Design review of an antibody Fv against a Methylacidiphilum divalent cation tolerance protein

The binder covers a surface of the Methylacidiphilum periplasmic divalent cation tolerance protein where helices, strands and loops meet, mixing many acidic side chains with aromatic and basic ones. All structures and binding outcomes here are predicted, not measured.

Target sequence: MKPRVVLMSCSDKEEGERLAKLIVKKRLASCVNIIPLVYSFYWWENKQEETQEAMLIAKSSEEKWEELMQFIKENHSYECPEIISFEPSQVFPPYLRWWKKELT

Starting Fv: VH: EVQLVQSGAEVKKPGESLKISCKGSGYDFSSYSIGWVRQMPGKGLEWMGIIYLMESDIRYSPSFQGQVTISADKSISTAYLQWSSLKASDTAMYYCARMTGRVHTPRAYGYWGQGTLVTVSS VL: QSVLTQPPSVSGAPGQRVTISCTGSSSKIGASNHFHWYQQLPGTAPKLLIYGNKKRPSGVPDRFSGSKSGTSASLAITGLQSEDEADYYCQSWIGGSGIIVFGGGTKLTVL

Predicted starting complex, target first:
Amino acid sequence: MKPRVVLMSCSDKEEGERLAKLIVKKRLASCVNIIPLVYSFYWWENKQEETQEAMLIAKSSEEKWEELMQFIKENHSYECPEIISFEPSQVFPPYLRWWKKELT
Amino acid sequence: EVQLVQSGAEVKKPGESLKISCKGSGYDFSSYSIGWVRQMPGKGLEWMGIIYLMESDIRYSPSFQGQVTISADKSISTAYLQWSSLKASDTAMYYCARMTGRVHTPRAYGYWGQGTLVTVSS
Amino acid sequence: QSVLTQPPSVSGAPGQRVTISCTGSSSKIGASNHFHWYQQLPGTAPKLLIYGNKKRPSGVPDRFSGSKSGTSASLAITGLQSEDEADYYCQSWIGGSGIIVFGGGTKLTVL
Repeated sequence: MKPRVVLMSCSDKEEGERLAKLIVKKRLASCVNIIPLVYSFYWWENKQEETQEAMLIAKSSEEKWEELMQFIKENHSYECPEIISFEPSQVFPPYLRWWKKELT
Repeated sequence: EVQLVQSGAEVKKPGESLKISCKGSGYDFSSYSIGWVRQMPGKGLEWMGIIYLMESDIRYSPSFQGQVTISADKSISTAYLQWSSLKASDTAMYYCARMTGRVHTPRAYGYWGQGTLVTVSS
Repeated sequence: QSVLTQPPSVSGAPGQRVTISCTGSSSKIGASNHFHWYQQLPGTAPKLLIYGNKKRPSGVPDRFSGSKSGTSASLAITGLQSEDEADYYCQSWIGGSGIIVFGGGTKLTVL
């Protein structure tokens, strides 16, 4: 199992909670944290836009990436969701053992 | 500035083929999806399906799977809805629509074509 | 079978408040699904009125508001005006499939 931290945004805390519960239930991540409010600034149709969203932080794996991405695509309120995977350089060993166990 | 311009009204007989068009302008056509919506005379809106132009992927409502073909020609910024054999029950107004945005916003149809009236009668 | 159920019609006098309900099938509509609302004036294409349950696109007056409770949504119109006479549609999606669904529509009559 190769650990991956996956950042995902969504429209609000309520959507974030629904997605997080299903992701953990399906063993697509061992844990999902929710940051209930983030402010997003971005370009859209040549205008700078500003909106409020929620952010999810999933403790997942390379092996679960495709299934997680497909689940989010099918269940997300956005047409093109923000889904970004990172490889952690180091993880506290007892936490990593638990992380790997819950994705099995 | 964003515009969806549909082909003109059609009068057809049962069994004939038809292809209607939706031309997008004022935006990067290939970056957005195009959905198709039917409205039968005096009735409500029915989602028929969607083409995801960037992914080259097509999804149909179960009610319309196998009944119509959705396609696009990116080189001329045009999406299509096509029947191989029209039925009288295909008489309706047909709208194309584009999502308000793809990122950082919930999917909703923010831009609509003017509609194409299709009349199928013997 | 209707996944989203709206009353066929509602009416109100100028200046009044009206609400239009949209009841989602609990087996098909998730409790956290978003609802969108469209206005269709006679002889015209639909127009996005409310998205993400309660957000208004630019140019939509604040007398239009949306809310959600579980698998159901409501559109409220205050300060009713004669130009509000139209058909109103809610829209959501079926979870797990991404299939988009519209409600049957509600005709608003301004008396």

Binder residues carry H: or L: for the heavy or light chain, and target residues have no prefix. Numbering is sequential along each chain. Initially, CDR-H3 lies against Y42, W44 and the H76–C80 loop, CDR-L1 meets the helix bearing R18, and CDR-L3 sits near N75. Each mutant is made from and compared with the incumbent, the best design so far.

1. In the H:A108T, L:S97L mutant, predicted recognition of the target is about the same. Neither position, in CDR-H3 and CDR-L3 respectively, holds a steady target contact before or after, which may explain the tolerance. The starting design remains the incumbent.

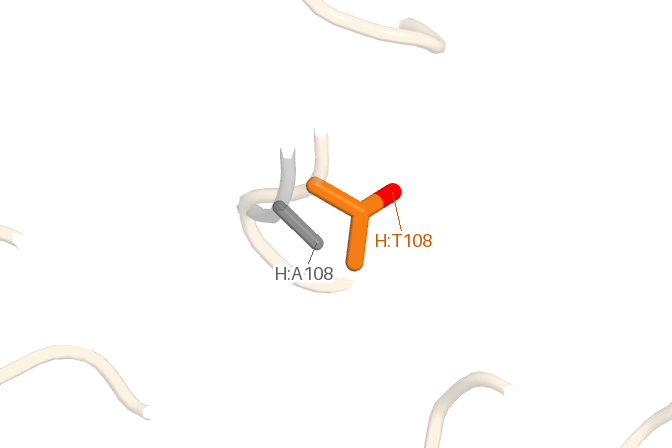
Close-up of H:A108T, old side chain gray and new orange, with no target residue (otherwise blue) near enough to draw. Here and below, any dashes link polar atoms that lie close in one sampled model; a bond that most other predictions lack is treated as absent in the text.

2. Here's my read on H:P106F with L:G95P: probably a gain in affinity. In CDR-H3, H:P106 rests on Y78, whereas the larger phenylalanine reaches S11. In CDR-L3, proline meets R18 and N75 where glycine has no steady contact, and may also stiffen the loop. Elsewhere, an H:D57–K73 salt bridge forms and the L:K68–E14 bridge goes. Added packing at either site could explain the gain, and both mutations carry forward.

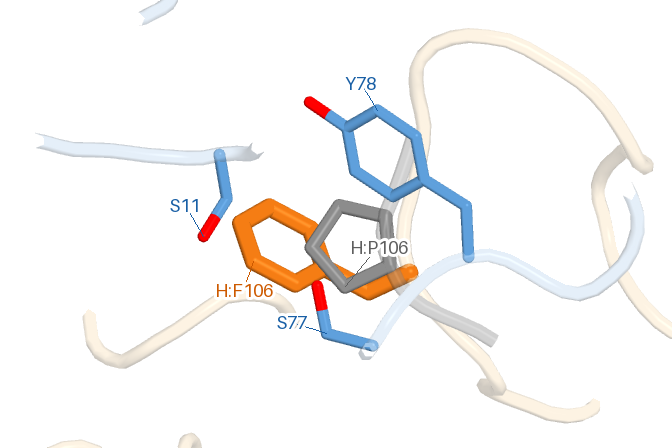
H:P106F with S11, S77 and Y78.

3. The modelled grip of the H:R102N, H:T105V mutant loosens greatly. In the incumbent, H:R102 lies against W44, pairs with E79 and bonds to the C80 backbone, while H:T105 only grazes S77 and Y78. The mutant cannot be placed reliably on the target, so its contacts are unknown. Losing arginine's charge and reach is one possible cause. Neither mutation is kept.

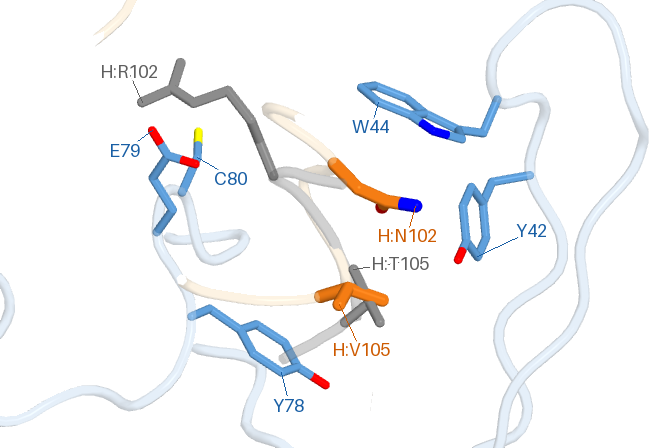
H:R102N and H:T105V with Y42, W44, Y78, E79 and C80.

4. H:V103P, L:S32D and L:W93F together: likely a better binder than the incumbent. H:P103 adds Y42 to valine's contacts with W44 and C80. In CDR-L1, aspartate turns serine's hydrogen bond to the positively charged R18 into a salt bridge. L:F93 gives up S77 but still covers E74, N75 and H76. H:E55 also gains a bridge to K73, while H:Y32 lets go of W44 and E45. All three mutations carry forward, with their individual contributions unresolved.

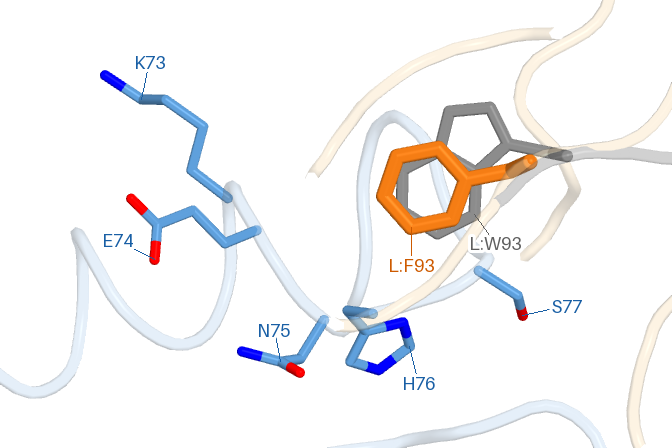
L:W93F with target residues K73 through S77.

5. With H:E55D, L:D32E and L:F93K, predicted recognition is far poorer. Both acidic replacements keep their salt bridges, to K73 and R18 respectively, though L:E32 leaves E14. Lysine trades the ring's packing for hydrogen bonds to the E74 and H76 backbone, and nearby L:P95 loses R18 and N75. Disrupted CDR-L3 packing is a plausible cause. The incumbent stays.

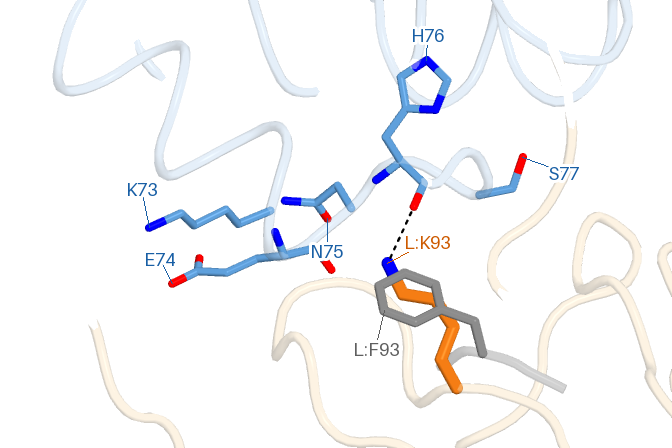
L:F93K with target residues K73 through S77.

6. My read on H:E55L, H:R107K and L:F93Y is a probable loss in affinity. Leucine in CDR-H2 touches K73 but cannot pair with its charge. H:K107 keeps arginine's packing but loses hydrogen bonds to the I72 and Y78 backbone, consistent with an amine spanning less than a branched guanidinium group. L:Y93 bonds to the K73 and E74 backbone but no longer covers N75 and H76. None is kept.

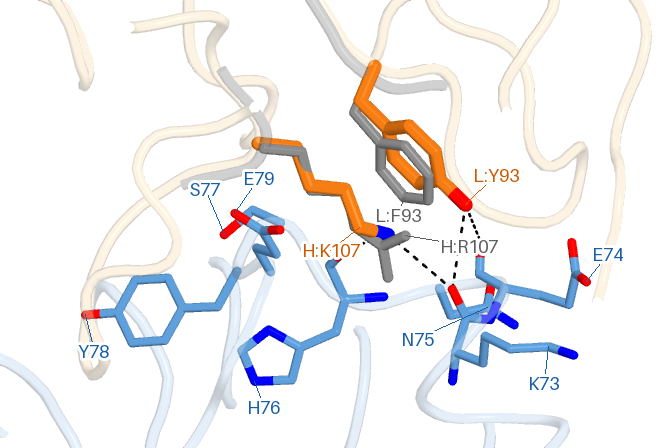
H:R107K and L:F93Y with target residues K73 through E79.

7. The computed grip of the H:M99Q, H:F106P, H:A108Y mutant loosens sharply. Glutamine touches E79 as methionine does, and H:108 still has no steady partner. Proline retains S77 and Y78 but loses S11, while H:H104 loses its C80 backbone bond and its E82 contact. Removing the phenyl ring may unseat this stretch of CDR-H3. The incumbent stands.

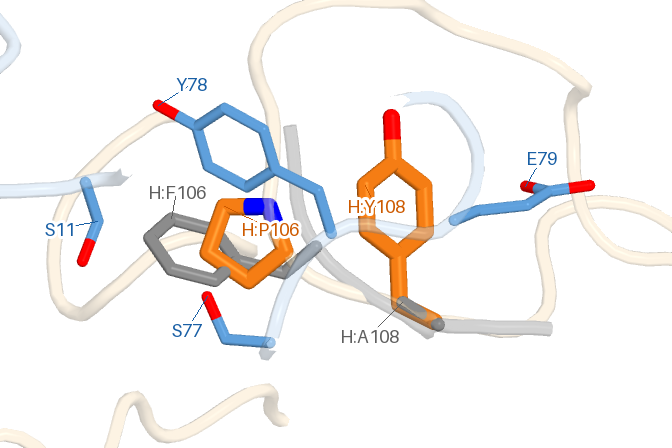
H:F106P and H:A108Y with S11, S77, Y78 and E79.

8. H:G101R, H:R102P and L:D32G in the binder: likely much weaker than the incumbent. H:R101 meets W44 but lacks glycine's backbone bond to E79. In the incumbent, H:R102 now bonds to Y42 and pairs with E49, and proline keeps only its W44 contact. L:G32 forfeits the R18 bridge. Moving the arginine one place along does not restore its polar contacts, and all three mutations are dropped.

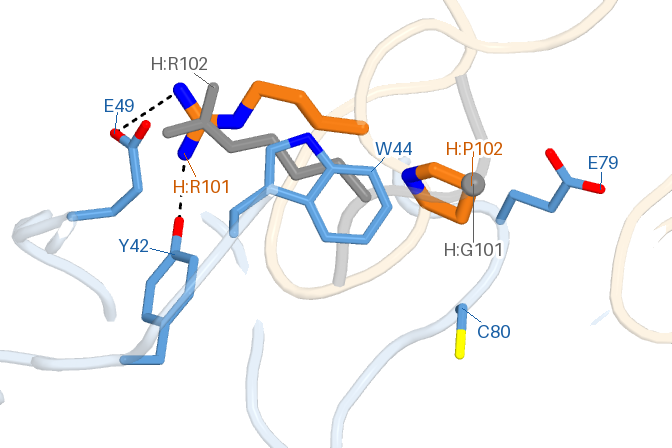
H:G101R and H:R102P with Y42, W44, E49, E79 and C80.

9. In the H:G101A, H:P103L, L:D32S mutant, recognition is predicted to be poorer. Alanine loses the backbone bond to E79, perhaps because the loop needs a conformation that glycine adopts more easily. Leucine merely brushes C80, where proline fits against Y42, W44 and C80. Serine reduces the R18 bridge to a hydrogen bond. The backbone pairing of H:H104 and H:T105 with C80 and E79 also goes. The incumbent stays.

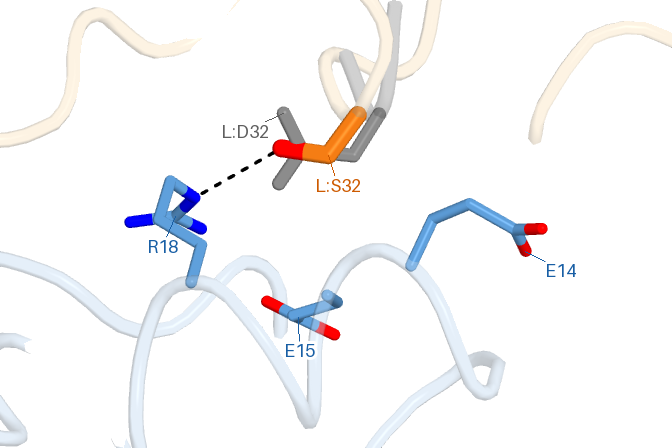
L:D32S with E14, E15 and R18.

10. I read H:T100Q, H:F106S and L:D32M as a probable loss in affinity. H:100 only skims W44 and E79 with either side chain. The small serine keeps S77 but loses S11 and Y78, and uncharged methionine holds neither E14 nor R18. Lost aromatic packing and lost charge pairing could both contribute. Nothing carries forward.

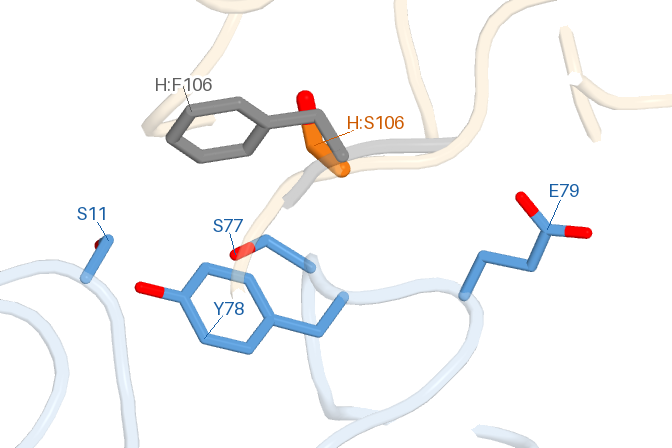
H:F106S with S11, S77, Y78 and E79.

11. The predicted grip of the H:P103I, L:D32S, L:F93W mutant loosens. Isoleucine and tryptophan touch the same target residues as the side chains they replace, so their contacts explain little. The likelier costs are electrostatic: serine offers R18 a hydrogen bond in place of a salt bridge, and H:E55 loses its bridge to K73. The incumbent is retained.

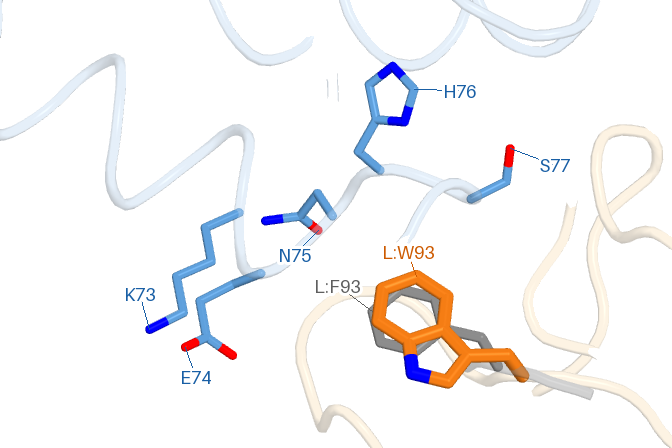
L:F93W with target residues K73 through S77.

12. H:M99I with H:R102Y: likely a poorer binder than the incumbent. Isoleucine preserves the E79 contact. Tyrosine lies against W44 and C80 but lacks arginine's Y42 hydrogen bond and E49 bridge, and neighbouring H:P103 comes off Y42 and W44. A neutral ring seems a poor substitute on a patch that is acidic as well as aromatic. Both mutations are dropped.

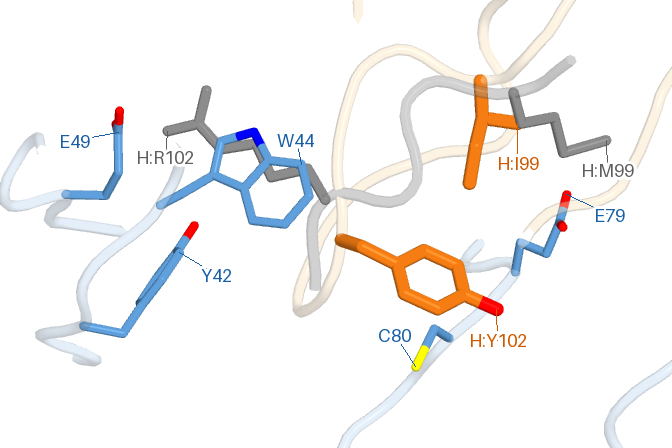
H:M99I and H:R102Y with Y42, W44, E49, E79 and C80.

13. With H:H104R, H:R107F and L:P95H, modelled recognition is far poorer. H:R104 forms salt bridges with histidine's partners E53 and E82, which looks favorable locally. However, H:F107 keeps only arginine's packing, losing its hydrogen bonds to the backbone of I72, K73 and H76–Y78. L:H95 bonds to R18 but leaves N75. The losses at H:107 may outweigh the new bridges, though no mutation is isolated here. The incumbent stands.

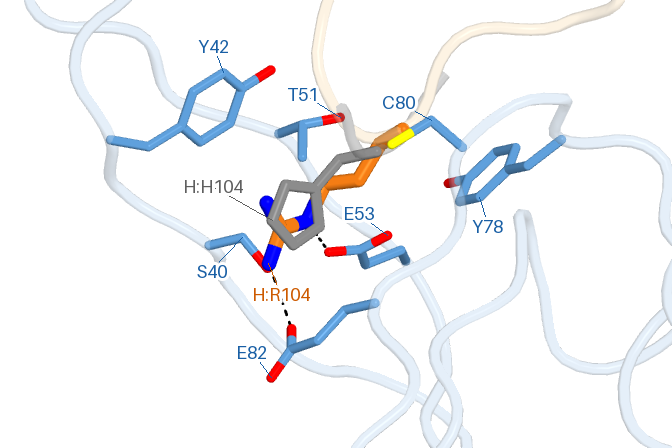
H:H104R with S40, Y42, E53, Y78, C80 and E82.

14. My read on H:A108Y, H:G110A and L:K28I is a probable gain in affinity. None of these CDR-H3 and CDR-L1 positions steadily touches the target before or after, and L:H34 loses a hydrogen bond to S11, so the contacts do not explain the result. An indirect effect on loop shape is possible. All three carry forward.

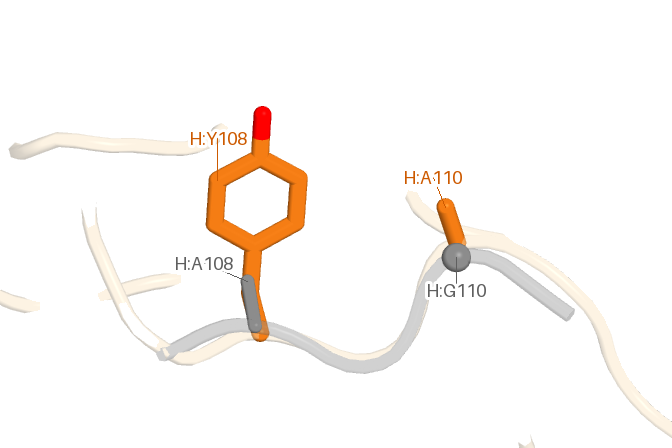
H:A108Y and H:G110A, with no target residue near enough to draw.

15. The expected grip of the H:G101R, H:F106P, L:D32G mutant loosens greatly. Arginine touches E79 without glycine's backbone bond, proline keeps Y78 but loses S11 and S77, and L:G32 scarcely reaches the helix where aspartate pairs with R18. The H:E55–K73 and H:R59–E74 bridges also disappear, suggesting damage spread across the interface. None of the mutations is kept.

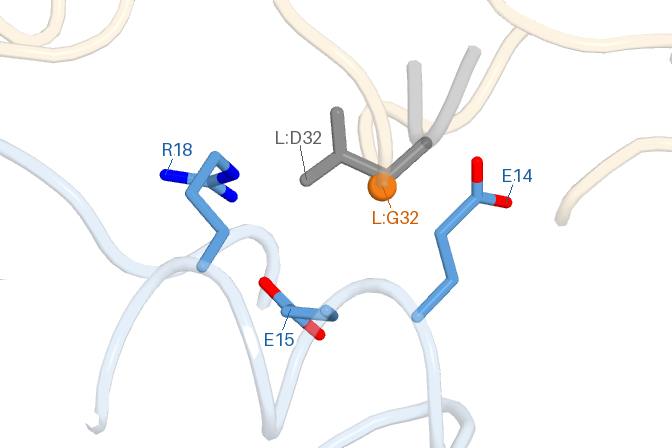
L:D32G with E14, E15 and R18.

The best design is mutant 14, which has a confidently modelled interface and is predicted to bind far better than the start. It carries H:V103P, H:P106F, H:A108Y, H:G110A, L:K28I, L:S32D, L:W93F and L:G95P.

Final Fv: VH: EVQLVQSGAEVKKPGESLKISCKGSGYDFSSYSIGWVRQMPGKGLEWMGIIYLMESDIRYSPSFQGQVTISADKSISTAYLQWSSLKASDTAMYYCARMTGRPHTFRYYAYWGQGTLVTVSS VL: QSVLTQPPSVSGAPGQRVTISCTGSSSIIGADNHFHWYQQLPGTAPKLLIYGNKKRPSGVPDRFSGSKSGTSASLAITGLQSEDEADYYCQSFIPGSGIIVFGGGTKLTVL

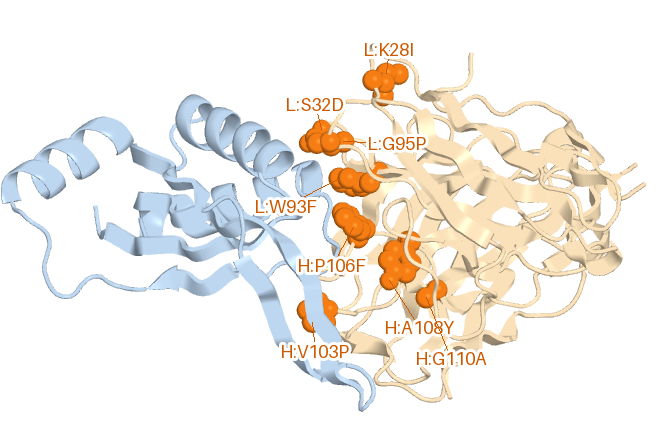
The final complex, target pale blue and binder pale orange, with side chains that differ from the start as orange spheres.

Because every mutant combines mutations, the preferences at single positions are inferences. The predictions favor a CDR-H3 that bonds along the target's H76–C80 backbone, with glycine at H:101 and arginine at H:107. They also favor arginine at H:102 for Y42, W44 and E49, proline at H:103 against the aromatic rings, and phenylalanine at H:106 spanning S11, S77 and Y78, while H:H104 holds E53 and C80.

Around that core, the favored choices are aspartate at L:32 facing R18, phenylalanine at L:93 and proline at L:95 around N75, and acids at H:55 and H:57 facing K73. The predictions argue against replacing the arginines at H:102 and H:107, enlarging H:101, shrinking H:106, neutralizing L:32, or trading the ring packing at L:93 for hydrogen bonds.